Scientist: The target is the Pathogenicity locus protein from the FCB group, possibly a single domain of it: MTPGSAPDDTQELQGIPGVGPSIARDLTELGIRRVEDLLGRDPNELYERLSARRGVRMDPCVLYVFRCAVYFAETERPEREFLKWWNWKRRVHANERSGAPT

The starting nanobody, numbered sequentially like the target, is: QVQLQESGGGLVQAGGSLRLSCAASGNIDIIYAMGWYRQAPGKERELVASIRIGGITNYADSVKGRFTISRDNAKNTVYLQMNSLKPEDTAVYYCAADTLLAAGLGSTDPSYWDYWGQGTQVTVSS

Co-folded model of the target and the binder:
């Protein structure tokens, strides 16, 4: 942390559900300083980049918060259940859906 | 469950145009993004274009400036307008939907897309 980095310089980001001071700093390091910077971003790519920067796999809850954050930024009238970051745990079933190309 | 119904494929000469349509039905409230993938013989599937619920679009570099994706929210239908078609665009085109439950959020990785159409052949002759 730098001495000039006050906690409230990330105040806009911390309005996002599940984004506290620590995750707001993570987002800033990824080039996201405002909610509008999340538009069009791939939260899974953001998580992978953060993990690479840290040299470790980050807590999966960070990924869930990133997914919620992108949804929050992109959705004018968000569904209340999808503002709960813990609901963004993905159940991955690789190509189990009918009609998926092989 | 979401069902996707594609239409608009066919045979066209190079330089021509086609418009693909994909109508979504079923539990459409969970759809986050819709888009088009294509697969040519012997090639891997590739994202062609996608559009998110917020209107944000993404295009493969090979189609930028020639293809346009759009959405009619009232009909829950996406369109792919394909102009200036080249023989290299020949492929089976698949409509796909990414949902809030899958949490892919418009990823280019096809494993995140939960629902797929049957595919429609586009053939561009020289």
């Amino acid at each position: 942390m730098t001495p000039g980095s006050a906690p409230d310089d990330t105040q806009e980001l911390q309005g996002i559900p599940g984004v506290g001071p620590s995750i707001a700093r993570d987002l800033t390091e990824l080039g996201i300083r405002r909610v509008e910077d999340l538009l069009g971003r791939d939260p899974n790519e953001l998580y992978e980049r953060l993990s690479a920067r840290r040299g470790v796999r980050m807590d999966p809850c960070v990924l869930y918060v990133f997914r919620c954050a992108v949804y929050f930024a992109e959705t004018e009238r968000p569904e209340r259940e999808f503002l709960k970051w813990w609901n963004w745990k993905r159940r991955v079933h690789a190509n189990e859906r009918s009609g998926a190309p092989t | 469950q979401v069902q996707l119904q594609e239409s608009g494929g066919g045979l066209v000469q190079a330089g021509g145009s086609l418009r693909l349509s994909c109508a979504a039905s079923g539990n459409i409230d969970i759809i986050y993004a819709m888009g088009w993938y294509r697969q040519a013989p012997g090639k891997e599937r590739e994202l062609v274009a996608s559009i998110r619920i917020g209107g944000i679009t993404n295009y493969a570099d090979s189609v930028k400036g020639r293809f346009t994706i759009s959405r009619d929210n009232a009909k829950n239908t996406v369109y792919l307008q394909m102009n200036s078609l080249k023989p290299e665009d020949t492929a089976v085109y698949y409509c796909a939907a990414d949902t809030l439950l899958a949490a892919g959020l418009g990823s280019t990785d096809p494993s995140y897309w939960d629902y797929w159409g049957q595919g429609t052949q586009v053939t561009v002759s020289s």

How does it sit?

Colleague: All structures and binding effects here are computed predictions, not measurements. CDR3 lays L100 against the target's Y71, F82 and W88, and L105 against its P43, R67 and W88. Y32 in CDR1 and R52 in CDR2 bond to target E74, while framework W116 meets the target's tail.

Scientist: What about S111R with D114Y? In CDR3, S111 makes a backbone hydrogen bond to target R90, and D114 salt-bridges target R90 and R97.

Colleague: That mutant underperforms the starting design in silico, with no reliable placement. An added positive charge may suit this arginine-rich loop poorly.

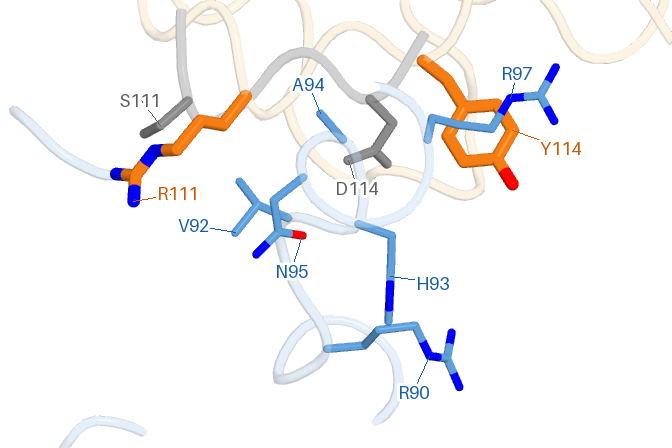
D114Y and S111R near target R90 and R97, with old side chains gray, new ones orange and target residues blue. Throughout, dashed lines are the polar contacts of just the one model drawn; the text counts only contacts that most of the models share.

Scientist: And D114S, paired with L100I at the target's aromatic patch?

Colleague: It outperforms the start in silico, and both substitutions carry forward. I100 keeps target F82 and W88 but loses Y71, S114 makes no lasting contact, and binder I56 leaves target G40. These losses don't explain the gain, but the salt bridges appear dispensable.

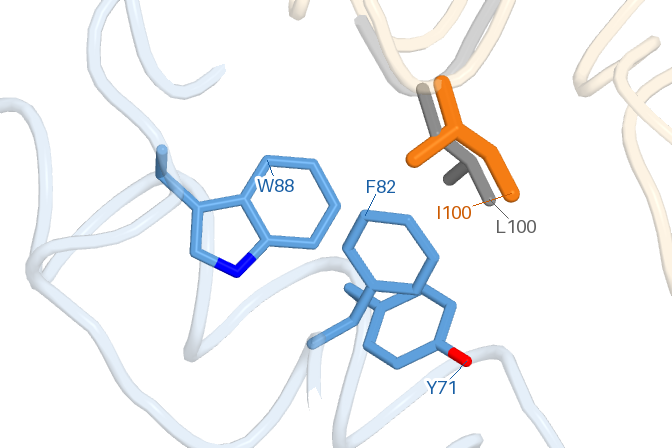
L100I beside target Y71, F82 and W88.

Scientist: Next is I56T with L101R. CDR2's I56 touches target L39, and CDR3's L101 bonds to target R91, backbone to backbone.

Colleague: In silico, it badly underperforms the current lead. Its position is uncertain; perhaps threonine weakens a hydrophobic contact, or arginine repels R91.

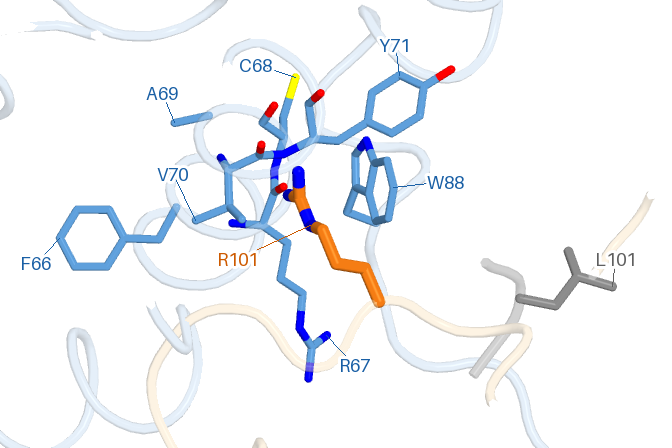
L101R overlaid on the earlier pose, near target R67, Y71 and W88.

Scientist: What about L101Y with Y112R? CDR3's Y112 rests against target N44 and R90, hydrogen-bonding to N44.

Colleague: This underperforms heavily in silico and yields no trustworthy arrangement. Replacing a ring beside R90 with another arginine could introduce repulsion.

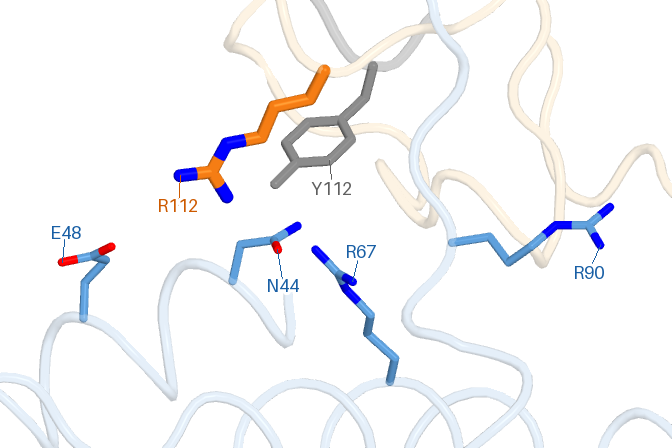
Y112R near target N44, R67 and R90.

Scientist: And L105Y with S107R? L105 nestles among target P43, R67, V70 and W88, while CDR3's S107 hydrogen-bonds to target D42.

Colleague: The mutant underperforms in silico. The binder repositions: Y105 touches target D42 and P43, R107 salt-bridges D42, and binder Y112 loses target N44. The new charge pair apparently cannot compensate for leaving leucine's pocket.

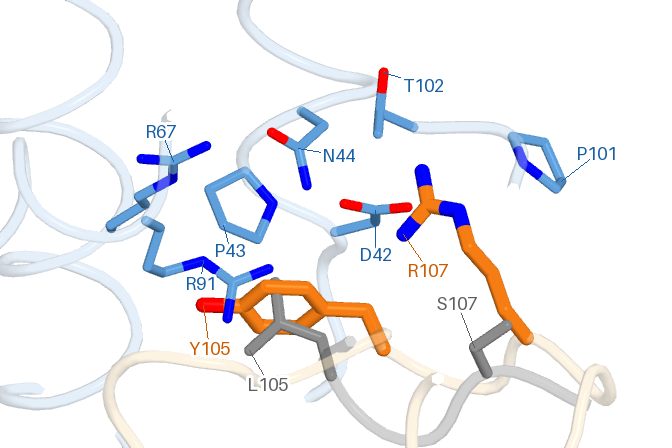
L105Y and S107R near target D42, P43 and R67, with the old binder overlaid on the new pose.

Scientist: How do I56A and L105I fare, at the target's L39 and that same pocket?

Colleague: Together they underperform by a wide margin in silico, leaving the docking unresolved. Alanine has less reach, and isoleucine branches nearer the backbone than leucine, so either might spoil the fit.

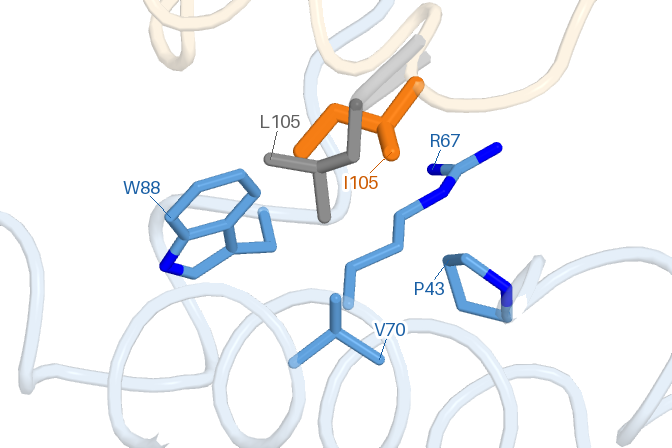
L105I among target P43, R67, V70 and W88.

Scientist: What about L101Q and S107D, which replace the partners of target R91 and D42?

Colleague: They underperform sharply in silico. No dependable pose emerges, possibly because aspartate repels D42.

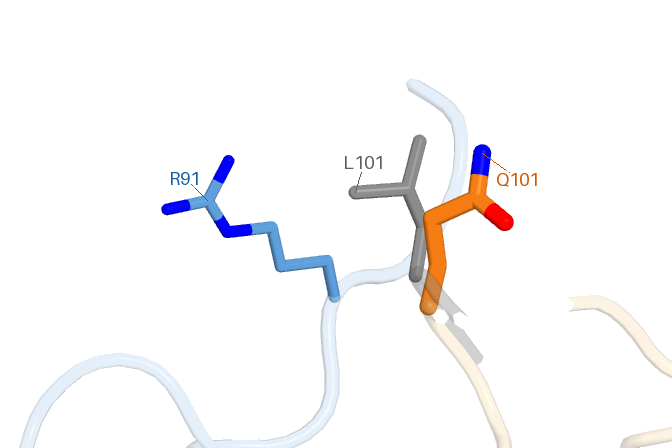
L101Q overlaid on the earlier pose, beside target R91.

Scientist: Then R52A with L105R in the pocket? R52 salt-bridges target E74 and hydrogen-bonds to the backbone of target G40 and R41.

Colleague: In silico this underperforms severely, with no convincing complex. Alanine cannot supply those bonds, and R105 would put a charge near target R67.

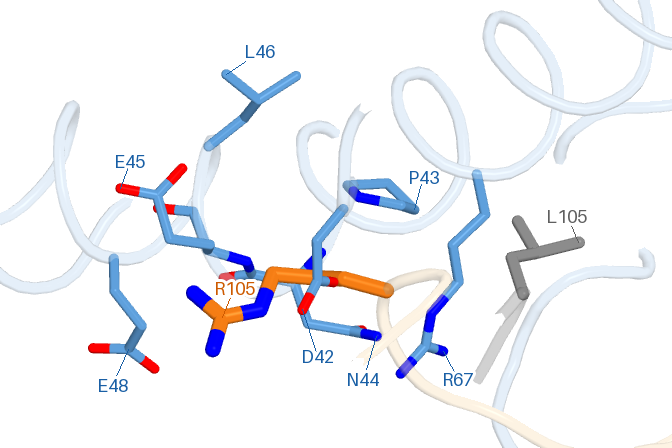
L105R overlaid on the earlier pose, near target P43, N44 and R67.

Scientist: And L101I with A102V? Beside L101's backbone bond, A102 only grazes target R90 and R91.

Colleague: The pair greatly underperforms in silico and cannot be placed reliably. Adjacent beta-branched residues might distort the backbone pairing.

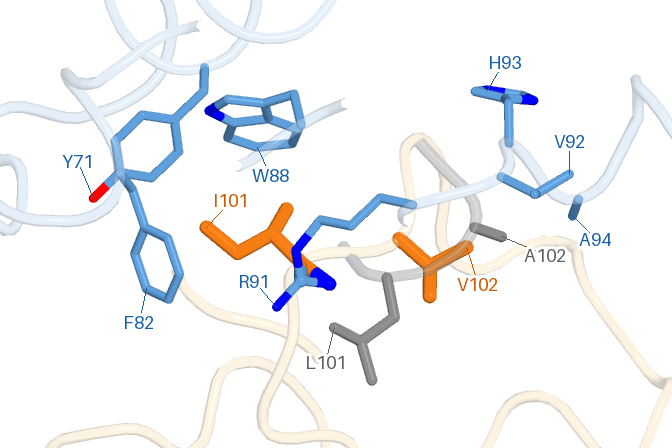
L101I and A102V near target W88, R91 and V92.

Scientist: What of I100V and S107T? I100 touches target F82 and W88, and S107 bonds to target D42.

Colleague: These underperform by far in silico, and the binding mode is unclear. Valine may not reach the rings, or threonine's methyl may crowd the loop.

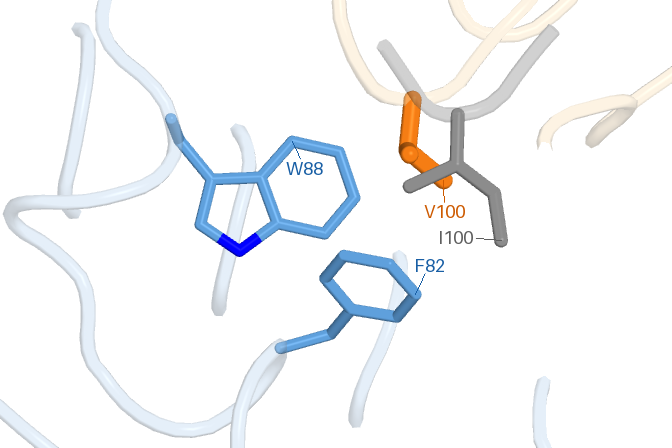
I100V beside target F82 and W88.

Scientist: And G104D with Y115W in CDR3? G104's backbone bonds to target N44, while Y115 has no persistent contact.

Colleague: Here the mutant strongly underperforms in silico, without a credible pose. The loop may need glycine's small size or unusual backbone angles.

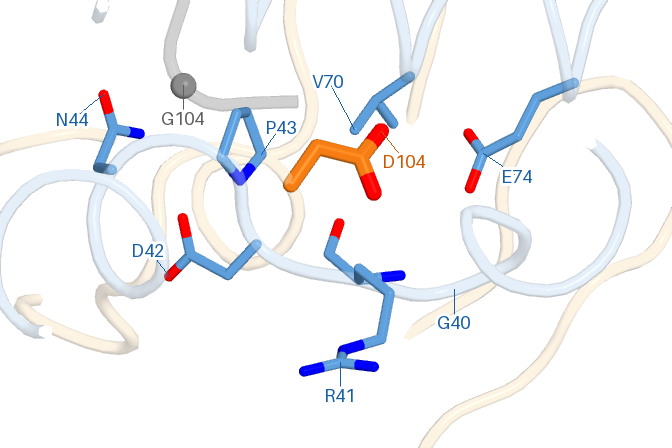
G104D overlaid on the earlier pose, near target D42, P43 and N44.

Scientist: How about R52K and L101P, at the contacts with target G40, R41, E74 and R91?

Colleague: That combination underperforms in silico. The binder moves, and its A103 leaves target R67. K52 keeps the E74 salt bridge but loses the bonds to G40 and R41, suggesting that charge alone is insufficient. P101, lacking a backbone NH, touches target F82 instead of bonding to R91.

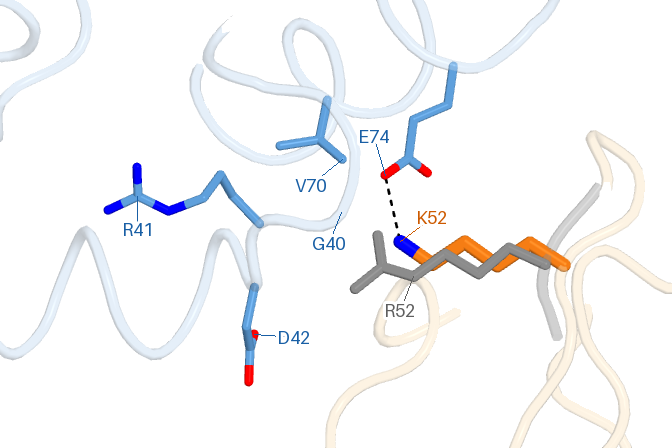
R52K near target G40, R41 and E74.

Scientist: And Y32W with I53V? Y32 leans on target Y71 and bonds to E74; CDR2's I53 brushes target T75.

Colleague: It underperforms drastically in silico, with its orientation in doubt. Tryptophan is bulkier and lacks tyrosine's hydroxyl, which could cost the E74 bond.

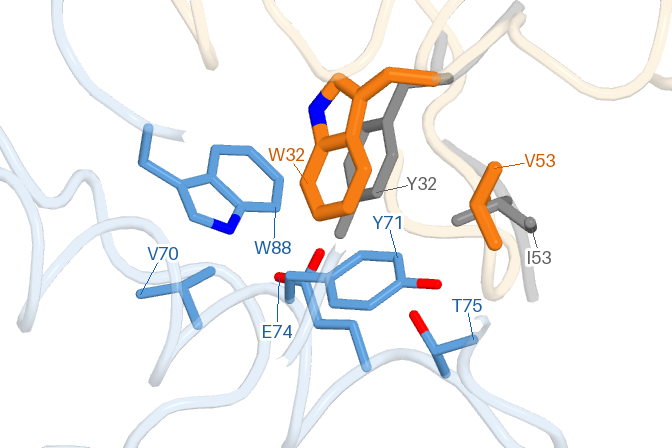
Y32W and I53V near target Y71, E74 and T75.

Scientist: What about I100F, next to target F82 and W88, with S107G, next to target D42?

Colleague: This mutant far outperforms the current lead in silico and replaces it. F100 reaches target Y71 as well as F82 and W88, while G107 only skims D42. Binder Y32 gains target W88 and A102 gains a backbone bond to target R90, though Y112 loses its hydrogen bond to target N44. Phenylalanine plausibly fills the aromatic patch better, and glycine may relax the loop.

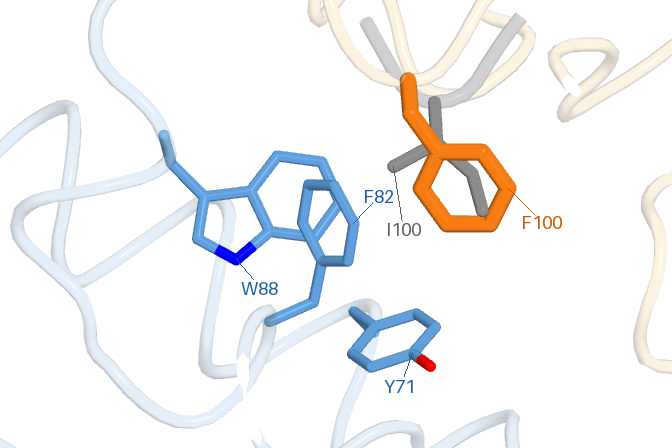
I100F among target Y71, F82 and W88.

Scientist: And G104L with L105V? G104 bonds to target N44, and L105's pocket now includes target Y71.

Colleague: In silico they underperform steeply, and no firm placement results. Leucine may crowd glycine's spot, while valine may underfill the pocket.

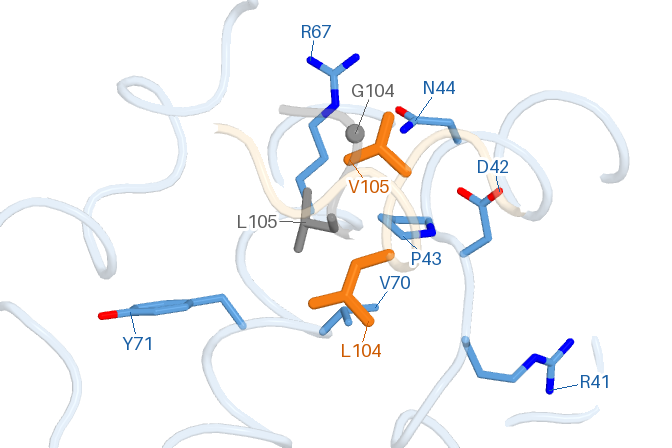
L105V and G104L overlaid on the earlier pose, near target P43, N44 and R67.

Scientist: What about G54K with F100I? CDR2's G54 lightly contacts target E74, and F100 sits among the target's aromatic rings.

Colleague: The mutant underperforms substantially in silico. K54 lies against E74 without a salt bridge, and I100 still touches Y71, F82 and W88. Binder Y32 loses target W88, and framework R45 loses target A100. Isoleucine may fit less snugly, but lysine could also be responsible.

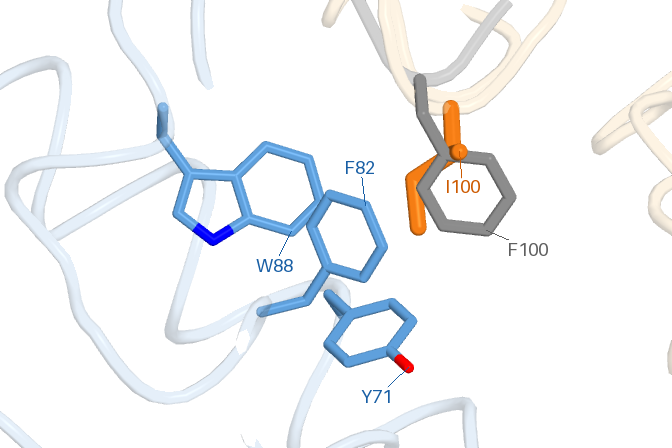
F100I among target Y71, F82 and W88.

Scientist: Which design comes out best?

Colleague: The one carrying L100F, S107G and D114S relative to the start, which it far outperforms in silico with a confidently predicted interface: QVQLQESGGGLVQAGGSLRLSCAASGNIDIIYAMGWYRQAPGKERELVASIRIGGITNYADSVKGRFTISRDNAKNTVYLQMNSLKPEDTAVYYCAADTFLAAGLGGTDPSYWSYWGQGTQVTVSS

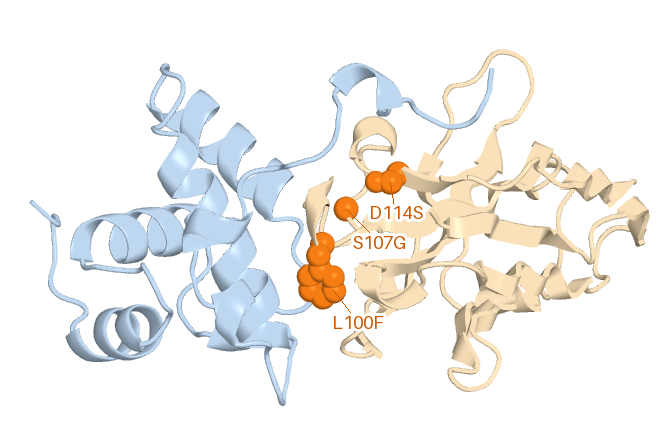
The final complex, target pale blue and binder pale orange, with side chains that differ from the start as orange spheres.

Scientist: So what does this target want?

Colleague: Substitutions come in pairs, so individual credit is uncertain. The predictions favor phenylalanine at binder position 100 against the target's helical Y71, F82 and W88, and leucine at 105 in the neighboring pocket. They favor binder Y32 and R52 around target E74, hydrophobic I56 beside target L39, and aromatic Y112 against target N44 and R90.

They also favor keeping binder L101 through G104, whose backbone bonds to target N44, R67, R90 and R91, with glycine at 107 and no need for an acid at 114. They argue against side chains at 104, reshaping L105, and adding arginines to CDR3 opposite the target's own.